Target, bacterial DNA primase (possibly a single domain): MKNFDNNFIQRIKDSLPIEQVIGAYVPLKKKGRSFWACCPFHQEKTPSFSVSPDKGFYHCFGCNESGDIVSFVEKNG

Starting nanobody (VHH), numbered sequentially along the chain: QVQLQESGGGLVQAGGSLRLSCAASGSSVSDNVMTWYRQAPGKQREWVATMDEDLVIHYASSVEGRFTLSRDNAKNTVYLQMNSLKPEDTAVYYCNLLKMMTQYWGQGTQVTVSS

Here is the predicted structure of the unmutated complex.
Amino acid sequence: MKNFDNNFIQRIKDSLPIEQVIGAYVPLKKKGRSFWACCPFHQEKTPSFSVSPDKGFYHCFGCNESGDIVSFVEKNG
Amino acid sequence: QVQLQESGGGLVQAGGSLRLSCAASGSSVSDNVMTWYRQAPGKQREWVATMDEDLVIHYASSVEGRFTLSRDNAKNTVYLQMNSLKPEDTAVYYCNLLKMMTQYWGQGTQVTVSS
């Protein structure tokens, strides 16, 4: 993709589950209907980063960072 | 208006047990993600345990195996059973309700573990 940032982000927002997008950046583990990992936005050894497919956003309980697919890709991207 | 009231804190000897309660009003504990945090004097707030709407529970490694999170939907209350308490568990414990991306906080309850 040659125009990566804008067009790619919009296609992701429109078509892909949040856990699939975030799973490309962090090693998610499924726990019930949510996915958990160590947070990519701060250093920690205990997983406190949660991804909710049903609600379409992520939240880190360790650092309170949260957002949707677009927010995640913009911050990691 | 979502309001949270913690209770059950106190002074306990090391190795002892306490049960904290968080009674919610204005929103249901069963519809939201419920979390306990703690903050010791001079330290940053520390995540303790989280229960989601599906009753999936996650614990910080420092408390796993000693603390148990549960809820009573009829009383709209979550509980933190704390066993094998250590002096390093001394802190103000805060209940948190996450509704979408909005957090609501209680005022906290003091837990003091003496050696």

All structures and effects on binding are computed estimates that have not been tested experimentally.

## Variant 1: H58D

His58, in the binder's CDR2, packed against target Lys31 and Trp36. Against the target, the H58D variant was predicted to perform far worse than the parent sequence (the best design so far, here the starting nanobody). No reliable binding mode emerged. Although aspartate might have paired with the lysine, its charge was probably costly to desolvate beside the tryptophan ring.

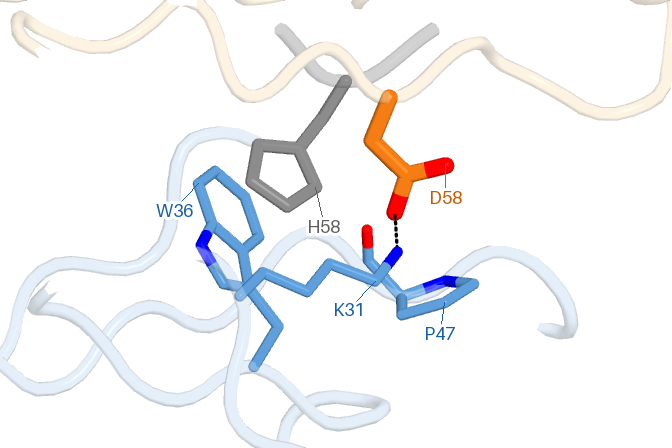
H58D with target Lys31, Trp36 and Pro47; close-ups show the old side chain in gray, the new one in orange and target residues in blue. Only one of the repeated predictions is pictured each time, with dashes for its possible hydrogen bonds; only those that persist from model to model count as bonds in the text.

## Variant 2: T50I/D54K

In CDR2, Thr50 lay against target Trp36 and Phe61, while Asp54 packed against target Arg33 and formed a salt bridge with it. Judged against the parent sequence, T50I/D54K conferred diminished predicted binding. The complex could not be modeled with confidence. Lysine may have repelled Arg33, or isoleucine may have crowded the rings; the two effects were not separated.

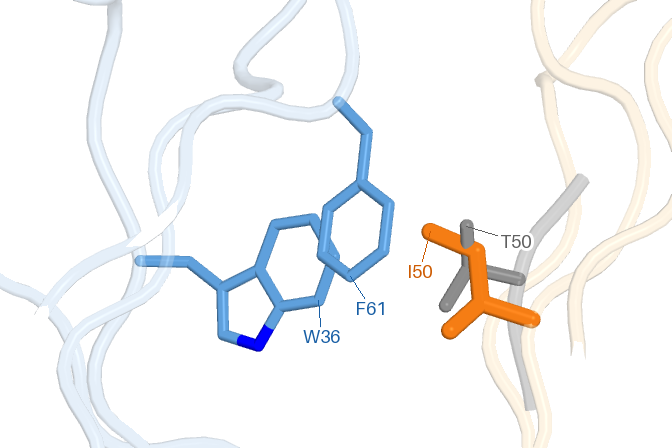
The T50I mutation with target Trp36 and Phe61.

## Variant 3: V33T/K99R

Val33 in CDR1 contacted target Phe61, and Lys99 in CDR3 had no persistent partner on the target. In the models, the V33T/K99R variant looked like neither a better nor a worse binder than the parent sequence, which was retained. Thr33, similar in shape to valine, kept the Phe61 contact, and Arg99 remained unengaged.

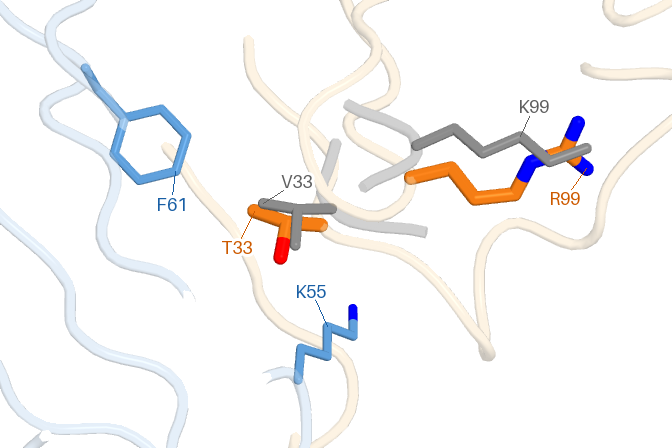
V33T/K99R with target Lys55 and Phe61.

## Variant 4: D52Y/E53F

Asp52 in CDR2 only grazed target Ser34, whereas its neighbor Glu53 formed a salt bridge with target Lys55. The D52Y/E53F variant was predicted to perform far worse against the target than the parent sequence. Its placement on the target was uncertain. Loss of the salt bridge and the bulk of two adjacent aromatic rings were both plausible causes.

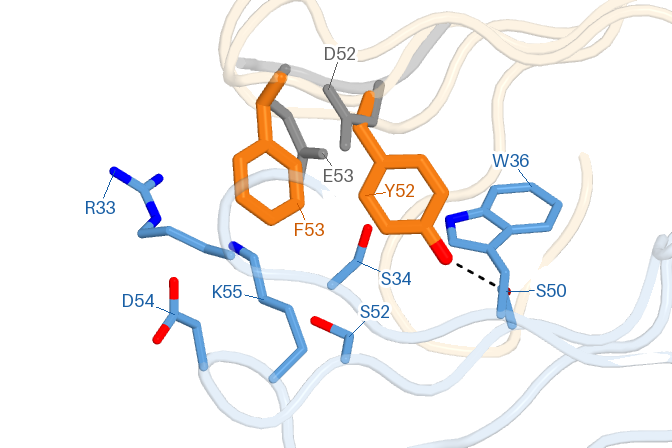
D52Y/E53F among target residues including Arg33, Ser34, Trp36 and Lys55.

## Variant 5: M100L

Met100 in CDR3 rested on target Phe57. Relative to the parent sequence, M100L conferred essentially no change in predicted binding and was not kept. Leu100 contacted Phe57 and also target Lys55, while binder Met101 traded target Gly67 for Ser66. Either hydrophobic side chain apparently covered the ring adequately.

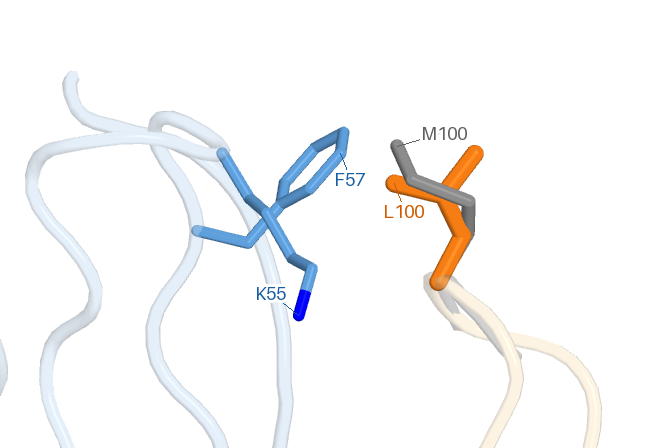
M100L with target Lys55 and Phe57.

## Variant 6: H58N

This mutation returned to binder His58 and its packing against target Lys31 and Trp36. The modeled H58N variant looked about as good a binder as the parent sequence, and histidine stayed. Asn58 hydrogen-bonded to Lys31 and still packed against Trp36. Because asparagine is nearly the same shape as aspartate, the contrast with H58D pointed to negative charge, more than loss of the ring, as the earlier problem.

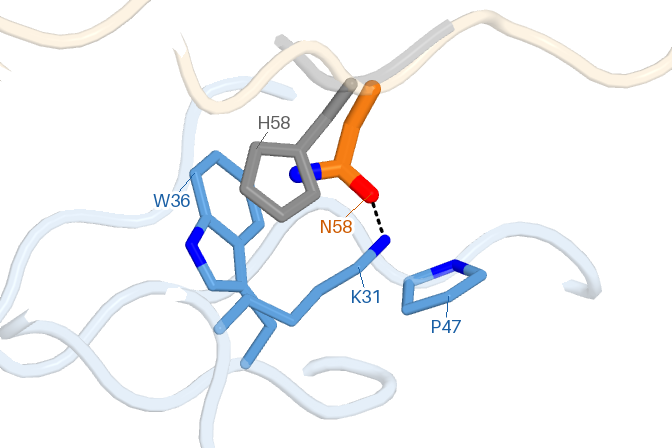
H58N with target Lys31, Trp36 and Pro47.

## Variant 7: D52T

Binder Asp52 sat at the margin of contact with target Ser34. Against the target, the D52T variant was predicted to perform better than the parent sequence, and it became the new parent. Thr52 lightly touched Ser34 and target Trp36, while binder Asp54 lost its salt bridge to target Arg33. These contacts did not readily explain the gain. A small, neutral, β-branched residue may have suited the edge of the tryptophan or the shape of the CDR2 loop.

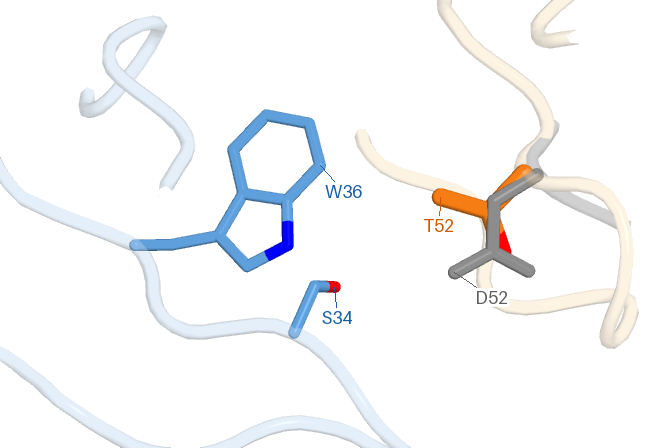
D52T with target Ser34 and Trp36.

## Variant 8: E53P/L98I

Binder Glu53 was paired with target Lys55, and Leu98 in CDR3 packed against target His59 and Phe61. Judged against the parent sequence, E53P/L98I conferred greatly diminished predicted binding. The models gave no dependable arrangement of the two proteins. Proline removed the charge and constrained the backbone, while isoleucine reshaped a hydrophobic contact, so either could have contributed.

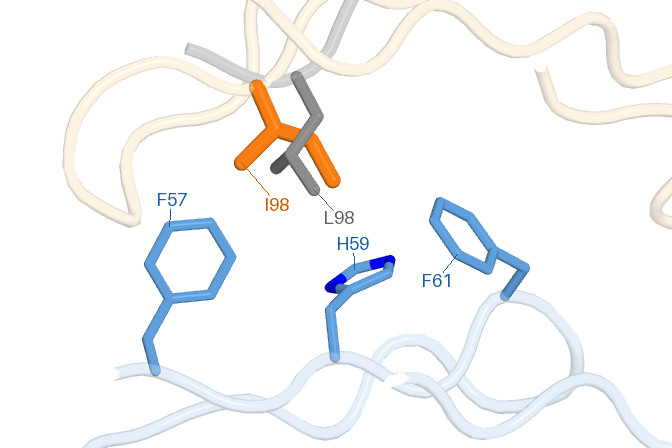
The L98I mutation with target Phe57, His59 and Phe61.

## Variant 9: L98I

Here binder Leu98, which lay against target His59 and Phe61, was mutated alone. In the predictions, the L98I variant looked like a worse binder than the parent sequence. Ile98 kept both contacts, but binder Tyr37 lost a hydrogen bond to target Asn64 and binder Met100 came off target Phe57. Branching closer to the backbone probably altered how the neighboring residues were seated. The drop was smaller than with E53P/L98I, suggesting that the proline had added damage of its own.

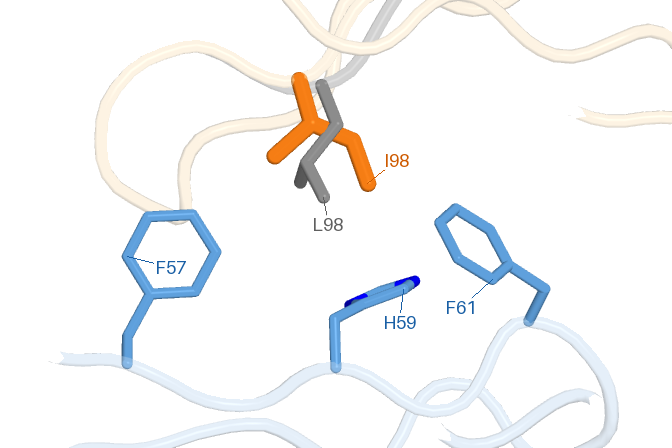
L98I with target Phe57, His59 and Phe61.

## Variant 10: L98W

Tryptophan next replaced binder Leu98 at its contact with target His59 and Phe61. The L98W variant was predicted to perform worse against the target than the parent sequence. Trp98 touched His59 and target Ser66 but no longer Phe61. The binder also lost the Tyr37 hydrogen bond to Asn64, the Met100 contact with Phe57 and the Met101 contact with Gly67. The indole was probably too large to occupy leucine's space.

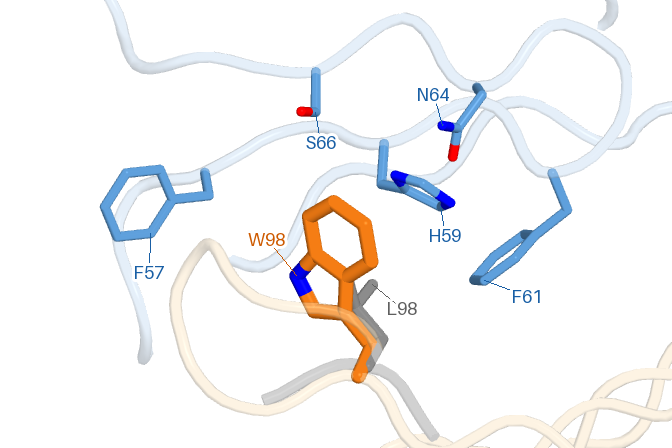
L98W with target Phe57, His59, Phe61, Asn64 and Ser66.

## Variant 11: E53Y

Binder Glu53, the salt-bridge partner of target Lys55, was this time changed on its own. Compared with the parent sequence, E53Y conferred much weaker predicted binding. No well-defined complex was obtained. All three variants that replaced Glu53 had behaved this way, and this single mutation suggested that the charge pair helped to anchor CDR2.

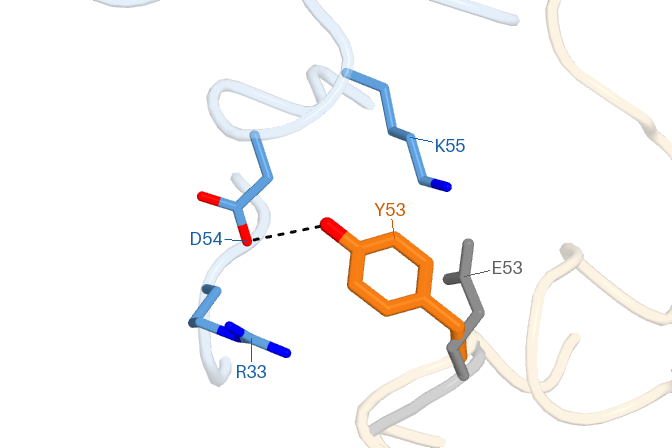
E53Y with target Arg33, Asp54 and Lys55.

## Variant 12: L98F

Phenylalanine offered a smaller ring than tryptophan in place of binder Leu98, beside target His59 and Phe61. The modeled L98F variant looked like a poorer binder than the parent sequence. Phe98 packed against target Phe57 and His59 but missed Phe61. Binder Thr35 also lost Phe61, and binder Met101 lost target Gly67. Hydrophobicity alone seemed insufficient at a site that favored leucine's shape.

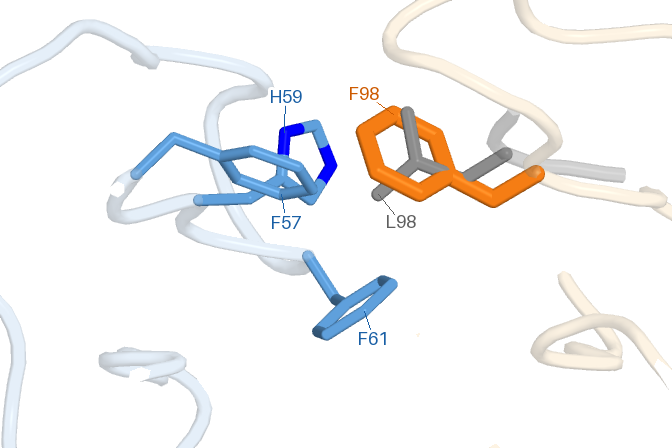
L98F with target Phe57, His59 and Phe61.

## Variant 13: T50D

In the current parent, Thr50 of CDR2 packed against target Phe61. Against the target, the T50D variant was predicted to perform far worse than the parent sequence. The binder could not be placed reliably. A carboxylate pressed against a phenyl ring would give up water with little compensation, which probably accounted for the result.

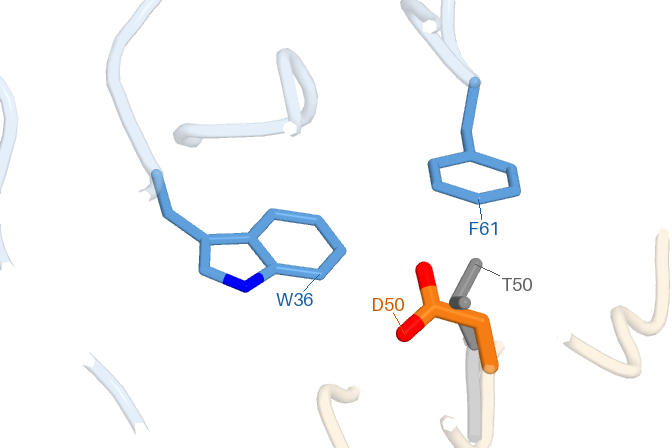
T50D with target Trp36 and Phe61.

## Variant 14: Y59V

Tyr59, at the end of CDR2, made only glancing contact with target Thr46. Judged against the parent sequence, Y59V conferred no appreciable change in predicted binding and was not carried forward. Val59 was just as peripheral, suggesting that the tyrosine ring contributed little to the interface.

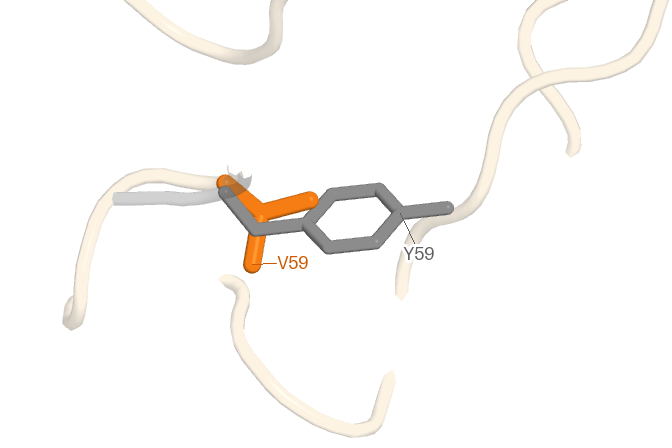
Y59V, with no target residue close enough to be drawn.

## Variant 15: T52N/M100L

Binder Thr52 brushed target Ser34 and Trp36, and binder Met100 packed against target Lys55 and Phe57. In the models, the T52N/M100L variant looked like a far worse binder than the parent sequence. Its binding mode remained unresolved. M100L had been neutral in the starting design, which cast suspicion on Asn52, although that mutation was never tested alone. If it was responsible, threonine's advantage involved its shape and not merely its lack of charge.

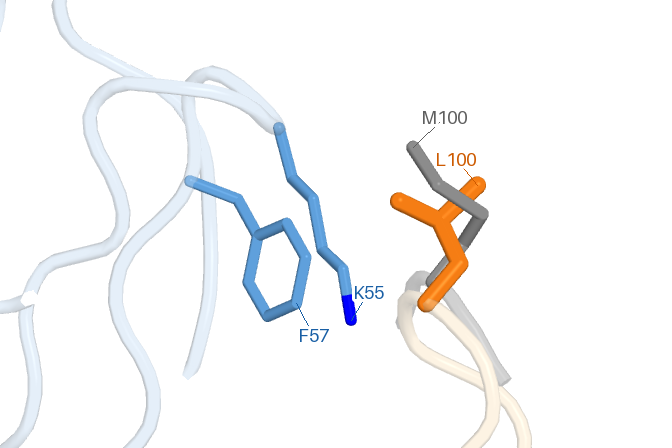
The M100L mutation with target Lys55 and Phe57.

## Variant 16: M101R

Met101 in CDR3 lay against target Phe57 and Gly67. The M101R variant was predicted to perform better against the target than the parent sequence, and it became the new parent, carrying D52T with it. Arg101 kept the same partners, so the contacts alone did not explain the improvement. Its long side chain may have preserved the packing while bringing positive charge near the Phe57 ring and target Asp68, though no salt bridge was seen.

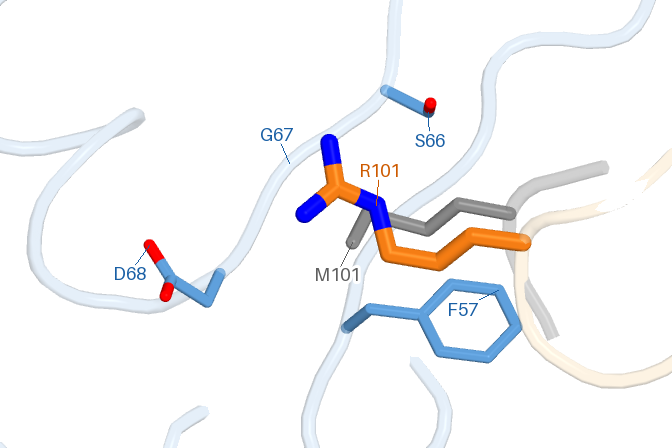
M101R with target Phe57, Ser66, Gly67 and Asp68.

## Variant 17: L98N

Binder Leu98 now contacted target Phe57, His59 and Phe61. Relative to the parent sequence, L98N conferred sharply diminished predicted binding. The models did not settle on a credible complex. Asparagine branches at the same atom as leucine, but its polar amide was probably a poor match for the three rings. The position appeared to need both leucine's shape and its hydrophobicity.

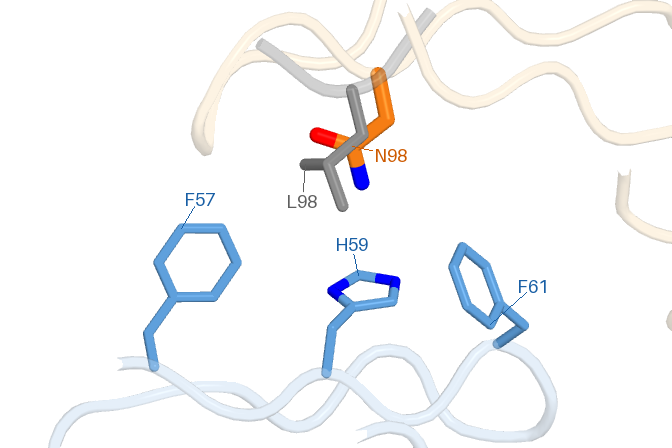
L98N with target Phe57, His59 and Phe61.

## Variant 18: T35L

Thr35 in CDR1 was one of several binder residues packed around target Phe61. The modeled T35L variant looked like a worse binder than the parent sequence. Leu35 still touched Phe61, and no contact change accounted for the decline. The larger side chain may have crowded the cavity that held the ring.

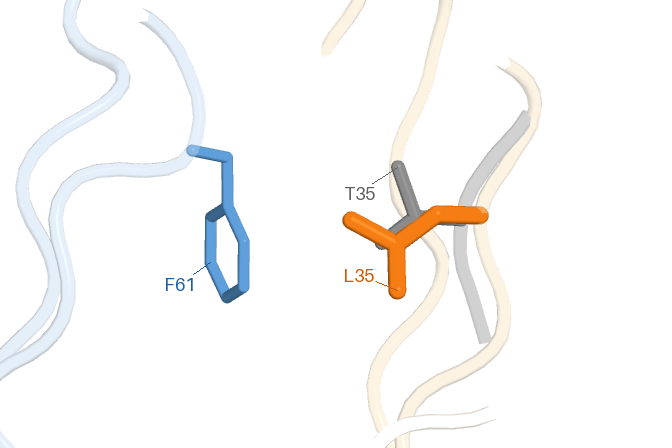
T35L with target Phe61.

## Variant 19: V56H/Y59S

In CDR2, Val56 packed against target Lys31, and Tyr59 skimmed target Thr46. Against the target, the V56H/Y59S variant was predicted to perform better than the parent sequence, and both mutations were kept. His56 reached target Gly32 as well as Lys31, while Ser59 remained marginal. Binder Thr50 regained its contact with target Trp36, and binder His58 added a hydrogen bond to that residue. CDR2 seemed to sit more closely against the target, but neither mutation was isolated, so the gain belonged to the pair.

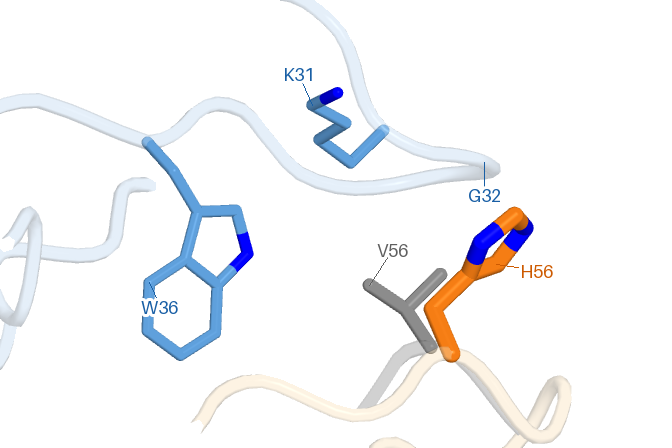
The V56H mutation with target Lys31, Gly32 and Trp36.

## Final design

The best design combined D52T, V56H, Y59S and M101R: QVQLQESGGGLVQAGGSLRLSCAASGSSVSDNVMTWYRQAPGKQREWVATMTEDLHIHSASSVEGRFTLSRDNAKNTVYLQMNSLKPEDTAVYYCNLLKMRTQYWGQGTQVTVSS

It was predicted to bind far better than the starting nanobody, with moderate confidence in the modeled interface.

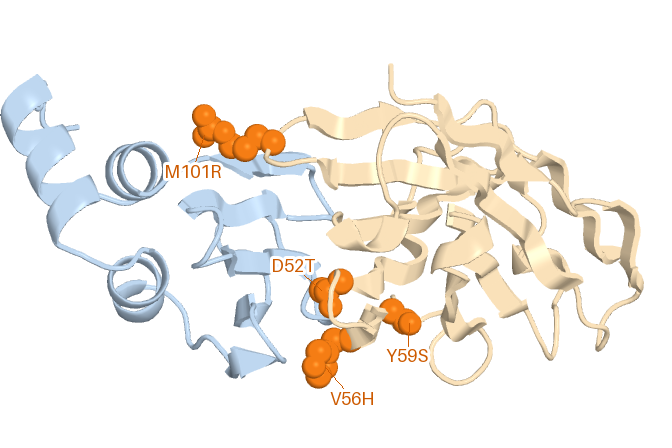
The final complex, with the target in pale blue, the binder in pale orange and side chains that differ from the start as orange spheres.

## What the predictions favored

The predictions favored a close fit around target Phe61. Binder Val33, Thr35, Trp47, Thr50 and Leu98 surrounded that ring, and Tyr37 hydrogen-bonded to its backbone. Small, uncharged residues suited positions 33, 35 and 50, and leucine outperformed all four alternatives at 98. Framework residues Trp47 and Ser61 also engaged target Thr46, although neither was varied.

In CDR2, the models favored Glu53 opposite target Lys55, threonine at 52, and neutral histidine or asparagine at 58 against target Lys31 and Trp36. His56 was favored together with Ser59, and Asp54 stayed against target Arg33. In CDR3, target Phe57 was best covered by a hydrophobic residue at 100 and arginine at 101, while Gln103 contacted target His59 and Asn64 in the final model.

The changes to avoid, according to these predictions, were aspartate beside the aromatic rings at 50 or 58, added bulk at 35, a polar, aromatic or β-branched residue at 98, and loss of the glutamate at 53.